Scientist: How does a binder grip a site made mostly of loops, where greasy side chains lie among polar groups that water already satisfies? That is the problem posed by this outer membrane autotransporter from Conexibacter woesei.

The target sequence, possibly one domain of the protein, is: MVTASKFLTRNSRHAALALGTTGALCAGALAGSASAAISPDPYSASTDTGSLTLRSLFGTTNCAMSGVSVRLSGTGAGASGAISAARFGRCSGPVTAVNLGLAGSTIGVTIVGDAPASAMGTATFTNVLFVTYNVLGGTCLYQGALTGRVANGASAVTVAGTLSLYRQIGSNACASAESVTLTLSTGATISW

The starting design, a 63-residue minibinder, is: SLKELEEKYAKKMDEADKGYEKQKKLIESGEAPYDISAEGLYEFYKKVKKMLKEEFEKEKKEL

Backbone model:
């Protein structure tokens, strides 16, 4: 054991010399290895949470999000993945219930740092489809994309944007657009 | 035609009125499965009717 410890120390010294000679590699590796470090990578959960705010001519609605199924993987410059499920509970406002899209649809998630190790990045949620049910009997289908700024190392992401009505079923009480703010809280640490 | 436009919006107004009365009854009976207040429901309903009136007048001017 003592001899093995001395051998490991000698190997550590030899490895340190190799690390020293990779000083140029360390500089290049630091510049090129600031990949997105999602932790854990990949990240997968079905119990994430969030909040949804919808604003339209008809008023403001707030819904809690639970049971959010999130998959994220590191991409070198950030992270990418999808939201495939969510439950929306106890909406307060003109919209009384929300569902995520139609069966089989997912929200695409892309997070890209402004630069390697930068303080901030941009999150983009694509293929956002919401089915809303309002208190006056409107079933209103909205689509679009949401974007937001995200801090390096964050676990939560806030995105916003305008979703456009693309289909109305039932009552005429659908707003032509919803201004949306969505906060997703994950168990991941998202970095770049 | 104006008559067709008037009938279109009369139907839309009637649907809004009926929806309001249905939901008001659910709220008053405690059977509503959502959190909007009676006051919130009324304000939403008024805004829908205002929107329908404005849309009617806009389309009428385009005849």
């Amino acid at each position: 054991m003592v001899t093995a410890s001395k051998f490991l120390t000698r190997n550590s010294r030899h490895a340190a010399l190799a690390l020293g000679t990779t000083g140029a590699l360390c500089a290049g590796a630091l510049a090129g290895s600031a990949s997105a470090a999602i932790s854990p990578d990949p990240y997968s959960a079905s119990t994430d949470t969030g909040s949804l705010t919808l604003r339209s001519l008809f008023g403001t609605t707030n819904c809690a999000m639970s049971g959010v199924s999130v998959r994220l993987s590191g991409t070198g410059a950030g992270a990418s993945g999808a939201i495939s499920a969510a439950r929306f509970g106890r909406c307060s406002g003109p919209v009384t219930a929300v569902n995520l899209g139609l069966a089989g649809s997912t929200i695409g998630v892309t997070i890209v740092g402004d630069a390697p190790a930068s303080a901030m990045g941009t999150a983009t949620f694509t293929n956002v489809l919401f089915v809303t049910y309002n208190v006056l009997g409107g079933t209103c289908l909205y689509q679009g994309a949401l974007t937001g700024r995200v801090a390096n190392g964050a676990s939560a992401v806030t995105v916003a944007g305008t979703l456009s009505l693309y289909r109305q079923i039932g009552s005429n009480a659908c707003a032509s657009a919803e201004s949306v703010t969505l906060t997703l809280s994950t168990g991941a640490t998202i970095s770049w | 035609s104006l008559k067709e436009l008037e009938e279109k919006y009369a139907k839309k107004m009637d649907e809004a009125d009926k929806g309001y009365e249905k939901q008001k009854k659910l709220i008053e009976s405690g059977e509503a499965p959502y959190d909007i207040s009676a006051e919130g429901l009324y304000e939403f309903y008024k805004k829908v009717k205002k929107m329908l009136k404005e849309e009617f007048e806009k389309e009428k001017k385009e005849l």

Colleague: Every structure and binding outcome here is a computational prediction, with no assay behind it. The starting sequence is our first working design, and its placement on the target is uncertain.

Scientist: Does L41→R, in the binder's second helix, damage binding?

Colleague: It does; predicted binding suffers. A hydrophobic side chain becomes a charged one, but neither version docks convincingly, so contacts can't explain the loss.

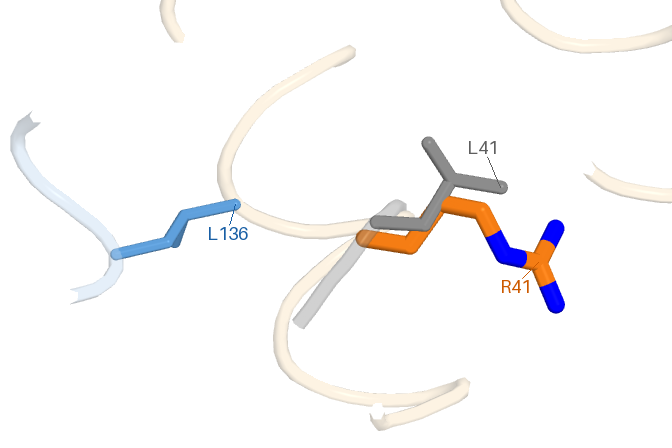
L41→R near target L136, with the old binder overlaid on the new pose, the old side chain gray, the new one orange and target residues blue. Throughout, dashed lines are the polar contacts of just the one model drawn; the description keeps to bonds found in a majority of the models.

Scientist: How does binding shift, if at all, with Y45→K in the same helix?

Colleague: It shifts downward in the prediction. An aromatic ring gives way to a flexible, charged chain, and the binder's placement stays unresolved.

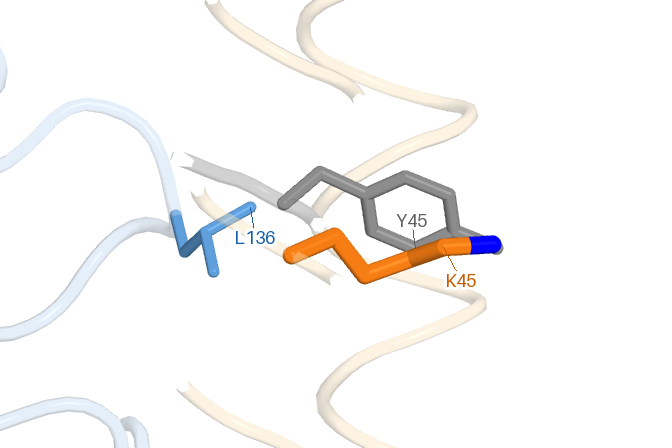
Y45→K, shown with target L136.

Scientist: True or false: Y20→H with Q23→M, both in the first helix, binds less tightly than the working design.

Colleague: True, it is predicted to bind less tightly. One substitution brings a smaller, more polar ring and the other removes an amide. I can't separate their effects.

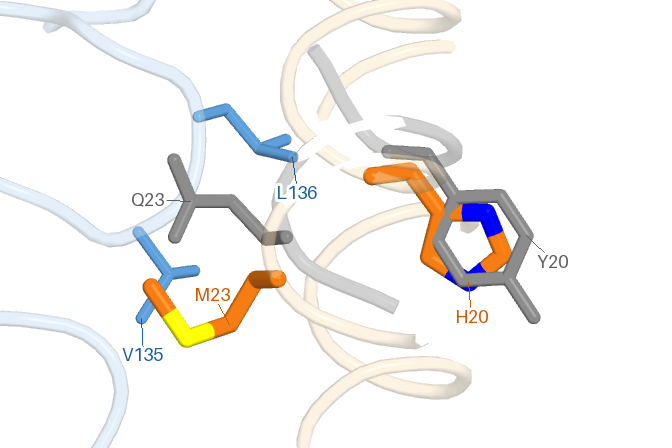
Y20→H and Q23→M, with target V135 and L136.

Scientist: Can F44→E, in the second helix, out-bind the working design?

Colleague: No, it is expected to fall short. A carboxylate is much harder to bury than a phenyl ring, though there are no trustworthy contacts to confirm that reason.

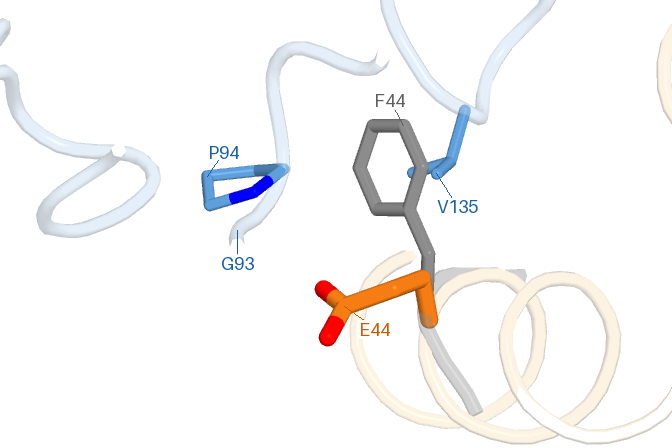
F44→E, with the old binder overlaid on the new pose, near target G93, P94 and V135.

Scientist: Does pairing D35→Y, in the binder's loop, with F44→L harm binding?

Colleague: It does; computed binding weakens. The loop trades a charge for a ring while the helix loses a ring, and without a dependable pose I can't blame either alone.

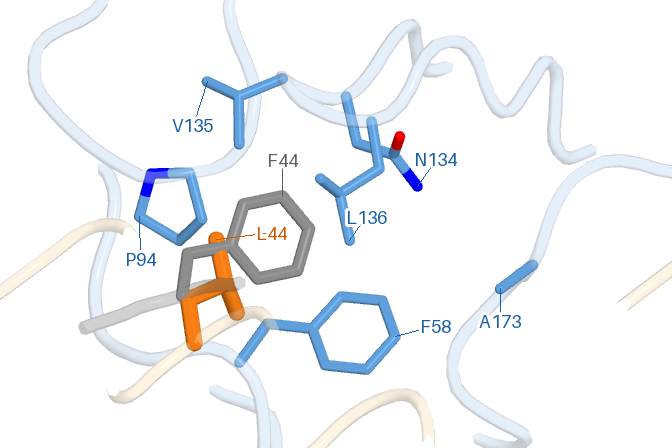
F44→L among target F58, P94, V135 and L136.

Scientist: Which way, if any, does K47→E in the second helix move binding?

Colleague: Downward, by the prediction. The charge reverses, but the docking is too uncertain to identify a partner for either residue.

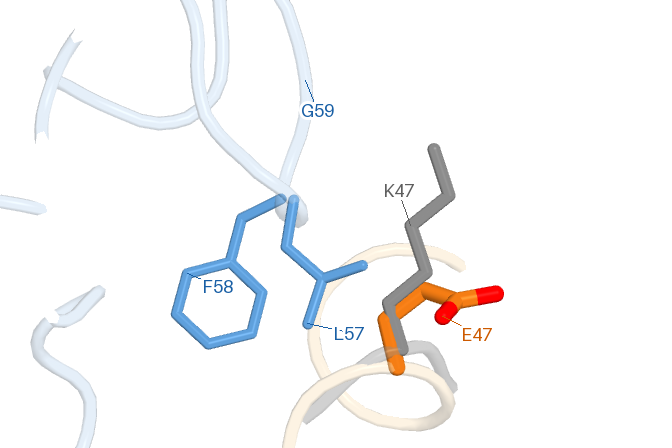
K47→E, with target L57, F58 and G59.

Scientist: True or false: F44→W loosens binding relative to the working design.

Colleague: True, modelled binding is weaker. Keeping an aromatic side chain apparently isn't enough. The larger ring may fit poorly, though no reliable pose shows that.

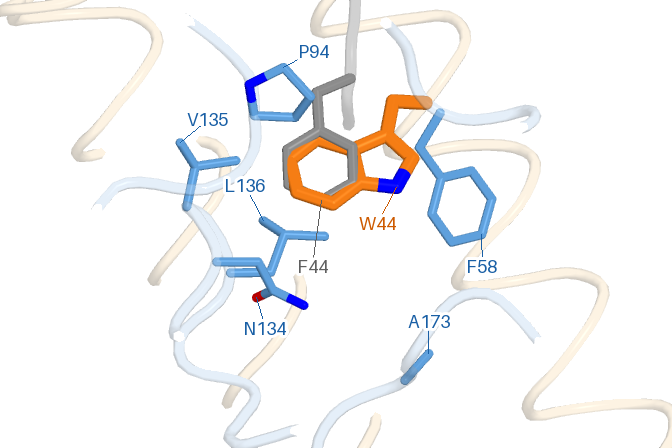
F44→W among target F58, P94, V135 and L136.

Scientist: Can E15→T, in the first helix, beat the working design?

Colleague: No, the predictions roughly tie. Removing this charge leaves the placement as unclear as before, so we still carry the starting sequence forward.

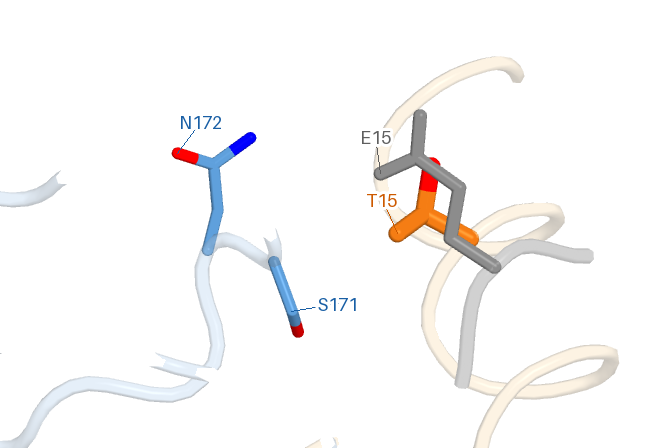
E15→T, with target S171 and N172.

Scientist: Does G19→K, also in the first helix, damage binding?

Colleague: It doesn't; predicted binding improves greatly. The binder now takes a well-defined position, with its K19 lying against target L136. Lysine's hydrocarbon stem can cover a leucine while its charged tip stays in water. Replacing glycine probably also steadies the helix, and either effect could contribute. The working design takes on K19.

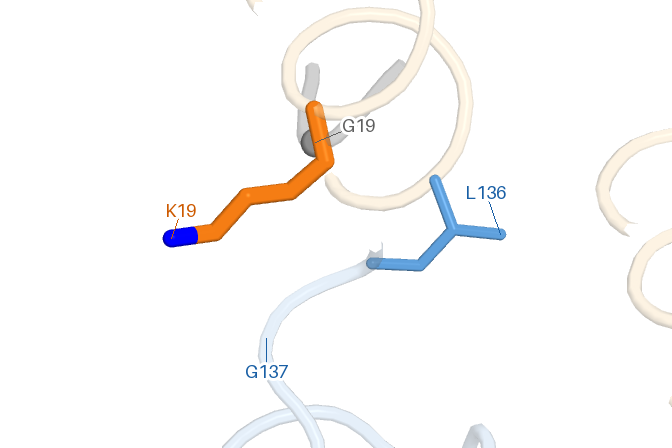
G19→K, with target L136 and G137.

Scientist: How does binding respond, if at all, to Q23→M together with F44→H?

Colleague: It drops sharply in the prediction, and the defined pose is lost. In the working design, Q23 rests on target V135 and hydrogen-bonds to its backbone, while binder F44 nestles against target F58, P94, N134, V135 and L136. Methionine can't replace that bond, and histidine is smaller and more polar than phenylalanine. Either could be responsible.

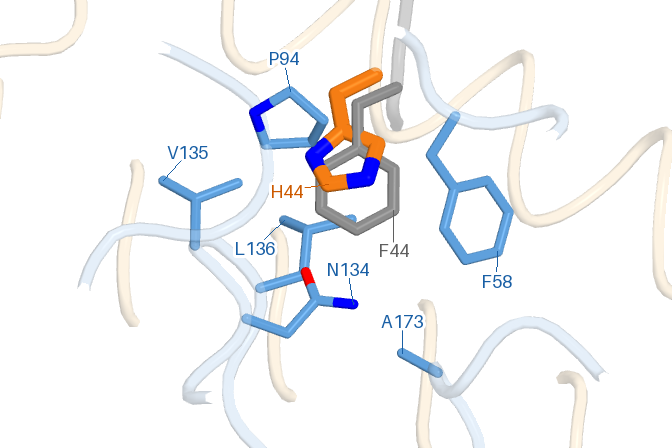
F44→H among target F58, P94, V135 and L136.

Scientist: True or false: Q23→L alone binds less tightly than the working design.

Colleague: True, and the predicted loss is large, with the docking again uncertain. Leucine could offer target V135 a greasy surface, but its side chain can't hydrogen-bond to the backbone. This step isolates binder position 23 and suggests that its amide helps hold the binder in place.

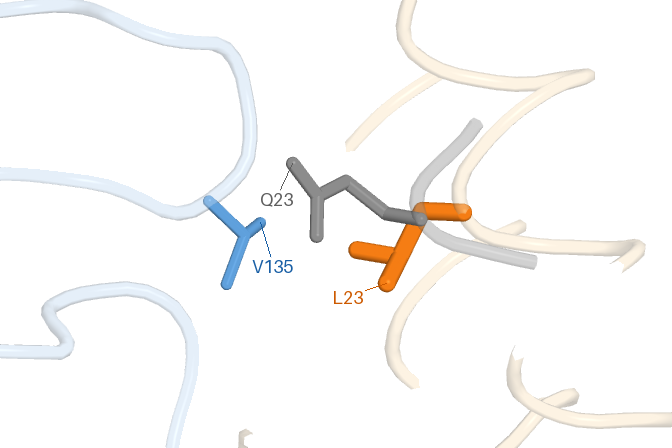
Q23→L, with target V135.

Scientist: Can M51→K, in the second helix, out-bind the working design?

Colleague: No, computed binding is about level. Both side chains lean on target F58, so lysine's stem seems able to stand in for methionine. The working design keeps M51.

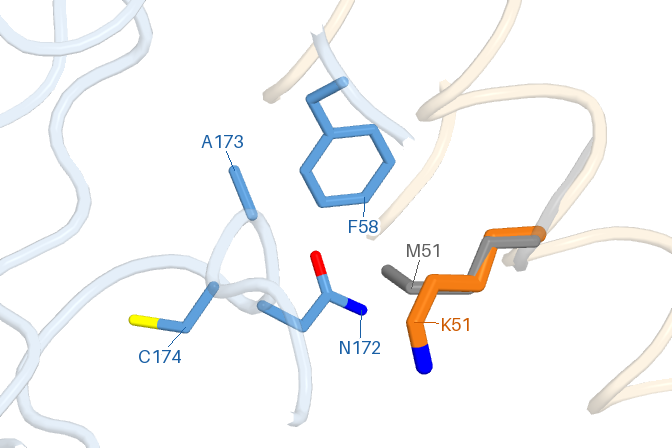
M51→K, with target F58, N172, A173 and C174.

Scientist: Does Y34→F, in the binder's loop, hurt binding?

Colleague: It doesn't; predicted binding improves, and F34 joins the working design. Both rings sit against target T96 and V135. The binder gives up its links to target R90, a hydrogen bond from the backbone of residue 34 and a salt bridge from D35, while D35 gains a backbone-to-backbone hydrogen bond with target G93. Removing the hydroxyl may let the loop settle into a more suitable position.

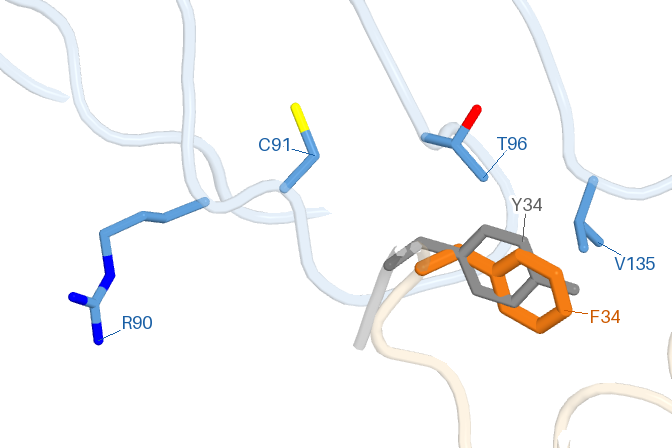
Y34→F, with target R90, C91, T96 and V135.

Scientist: What shift, if any, comes from A16→I in the first helix plus I36→L in the loop?

Colleague: Modelled binding shifts upward, and both enter the working design. Binder A16 has no lasting contact, whereas I16 just grazes target L136, S171, N172 and A173. Binder L36 meets target G93, P94 and V135, as I36 does. Elsewhere, binder L52 gains contact with target N172, and binder L41 leaves target V135. A subtly better fit is plausible, but neither substitution can take the credit alone.

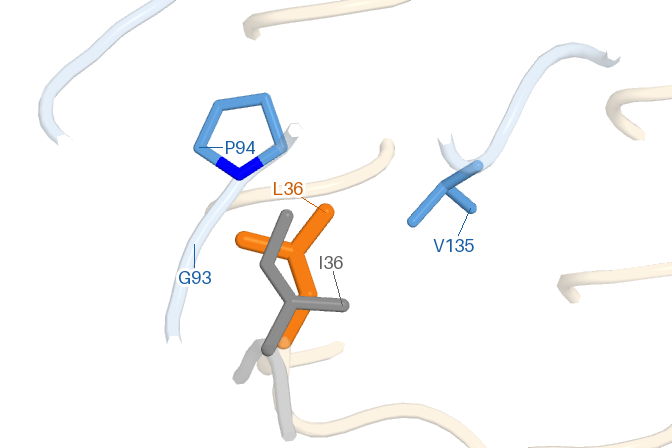
I36→L, with target G93, P94 and V135.

Scientist: True or false: V48→Y, in the second helix, weakens the working design's hold.

Colleague: True, the expected hold is weaker. Binder V48 fits against target F58, L136 and A173. Tyrosine keeps F58 and A173 but trades L136 for N172, hydrogen-bonding to its backbone. Binder K12 loses its hydrogen bond and packing with N172, and binder L52 loses contact there too. The bigger ring seems to displace useful neighbours, a cost not repaid by binder I16 and L41 settling onto target L136 and V135, respectively.

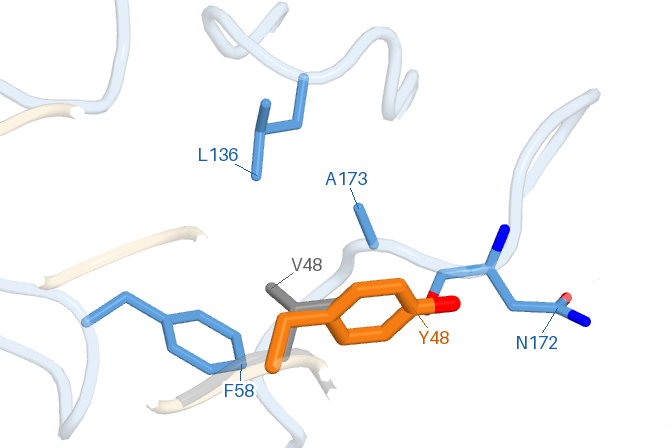
V48→Y, with target F58, L136, N172 and A173.

Scientist: Can F44→I bind more tightly than the working design?

Colleague: No, it is predicted to fall far short. Binder F44 now spans target F58, P94, N134 and L136, whereas isoleucine reaches only P94 and V135. Binder D35 and K47 lose their hydrogen bonds to the backbones of target G93 and L57, and binder L36 parts from target P94. Binder I16 and L41 again gain packing on target L136 and V135, without rescuing it. I infer that the flat ring bridges the target's loops in a way a shorter, branched chain can't.

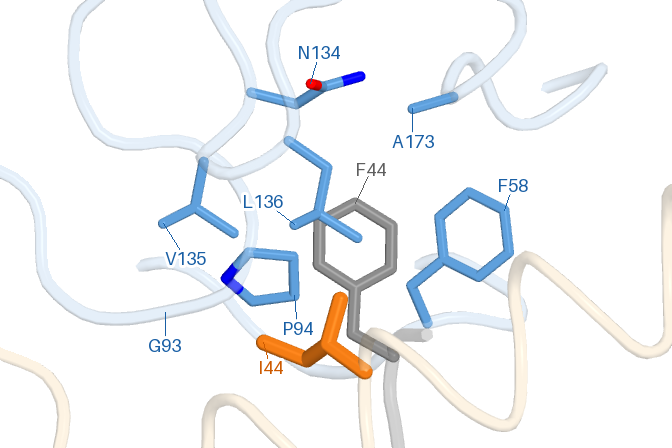
F44→I among target F58, P94, N134, V135 and L136.

Scientist: Which design comes out best overall?

Colleague: The one carrying A16→I, G19→K, Y34→F and I36→L. It has a confidently modelled interface and is predicted to bind far better than the start.

Its sequence is: SLKELEEKYAKKMDEIDKKYEKQKKLIESGEAPFDLSAEGLYEFYKKVKKMLKEEFEKEKKEL

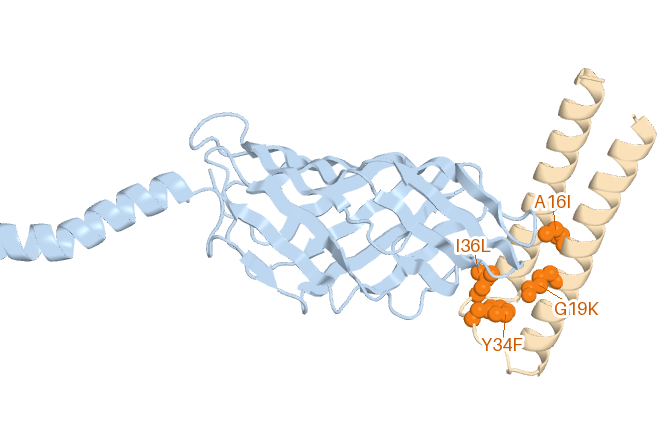
The whole final complex, with the target pale blue, the binder pale orange and the side chains that differ from the start as orange spheres.

Scientist: So what does this target want from a binder?

Colleague: The predictions favor hydrophobic cover over target F58, P94, V135 and L136, supported by hydrogen bonds to the target's backbone. On the binder's second helix, that means phenylalanine at 44 and compact valine at 48, with K47 bonding to the backbone of target L57. Position 51 accepts methionine or lysine.

On the first helix, they favor lysine over glycine at 19, against target L136, and glutamine at 23, bonding to the backbone of target V135. Binder K12 and L52 both meet target N172. In the binder's loop, they favor phenylalanine at 34 and the D35 backbone paired with target G93, while L36 is supported only together with I16.

They argue against swapping the amide at binder position 23 for a greasy side chain, putting a bulky ring at 48, or making 44 charged, aliphatic or larger. Arginine at 41, lysine at 45 and glutamate at 47 also fare worse, though only the uncertainly docked starting design speaks to those.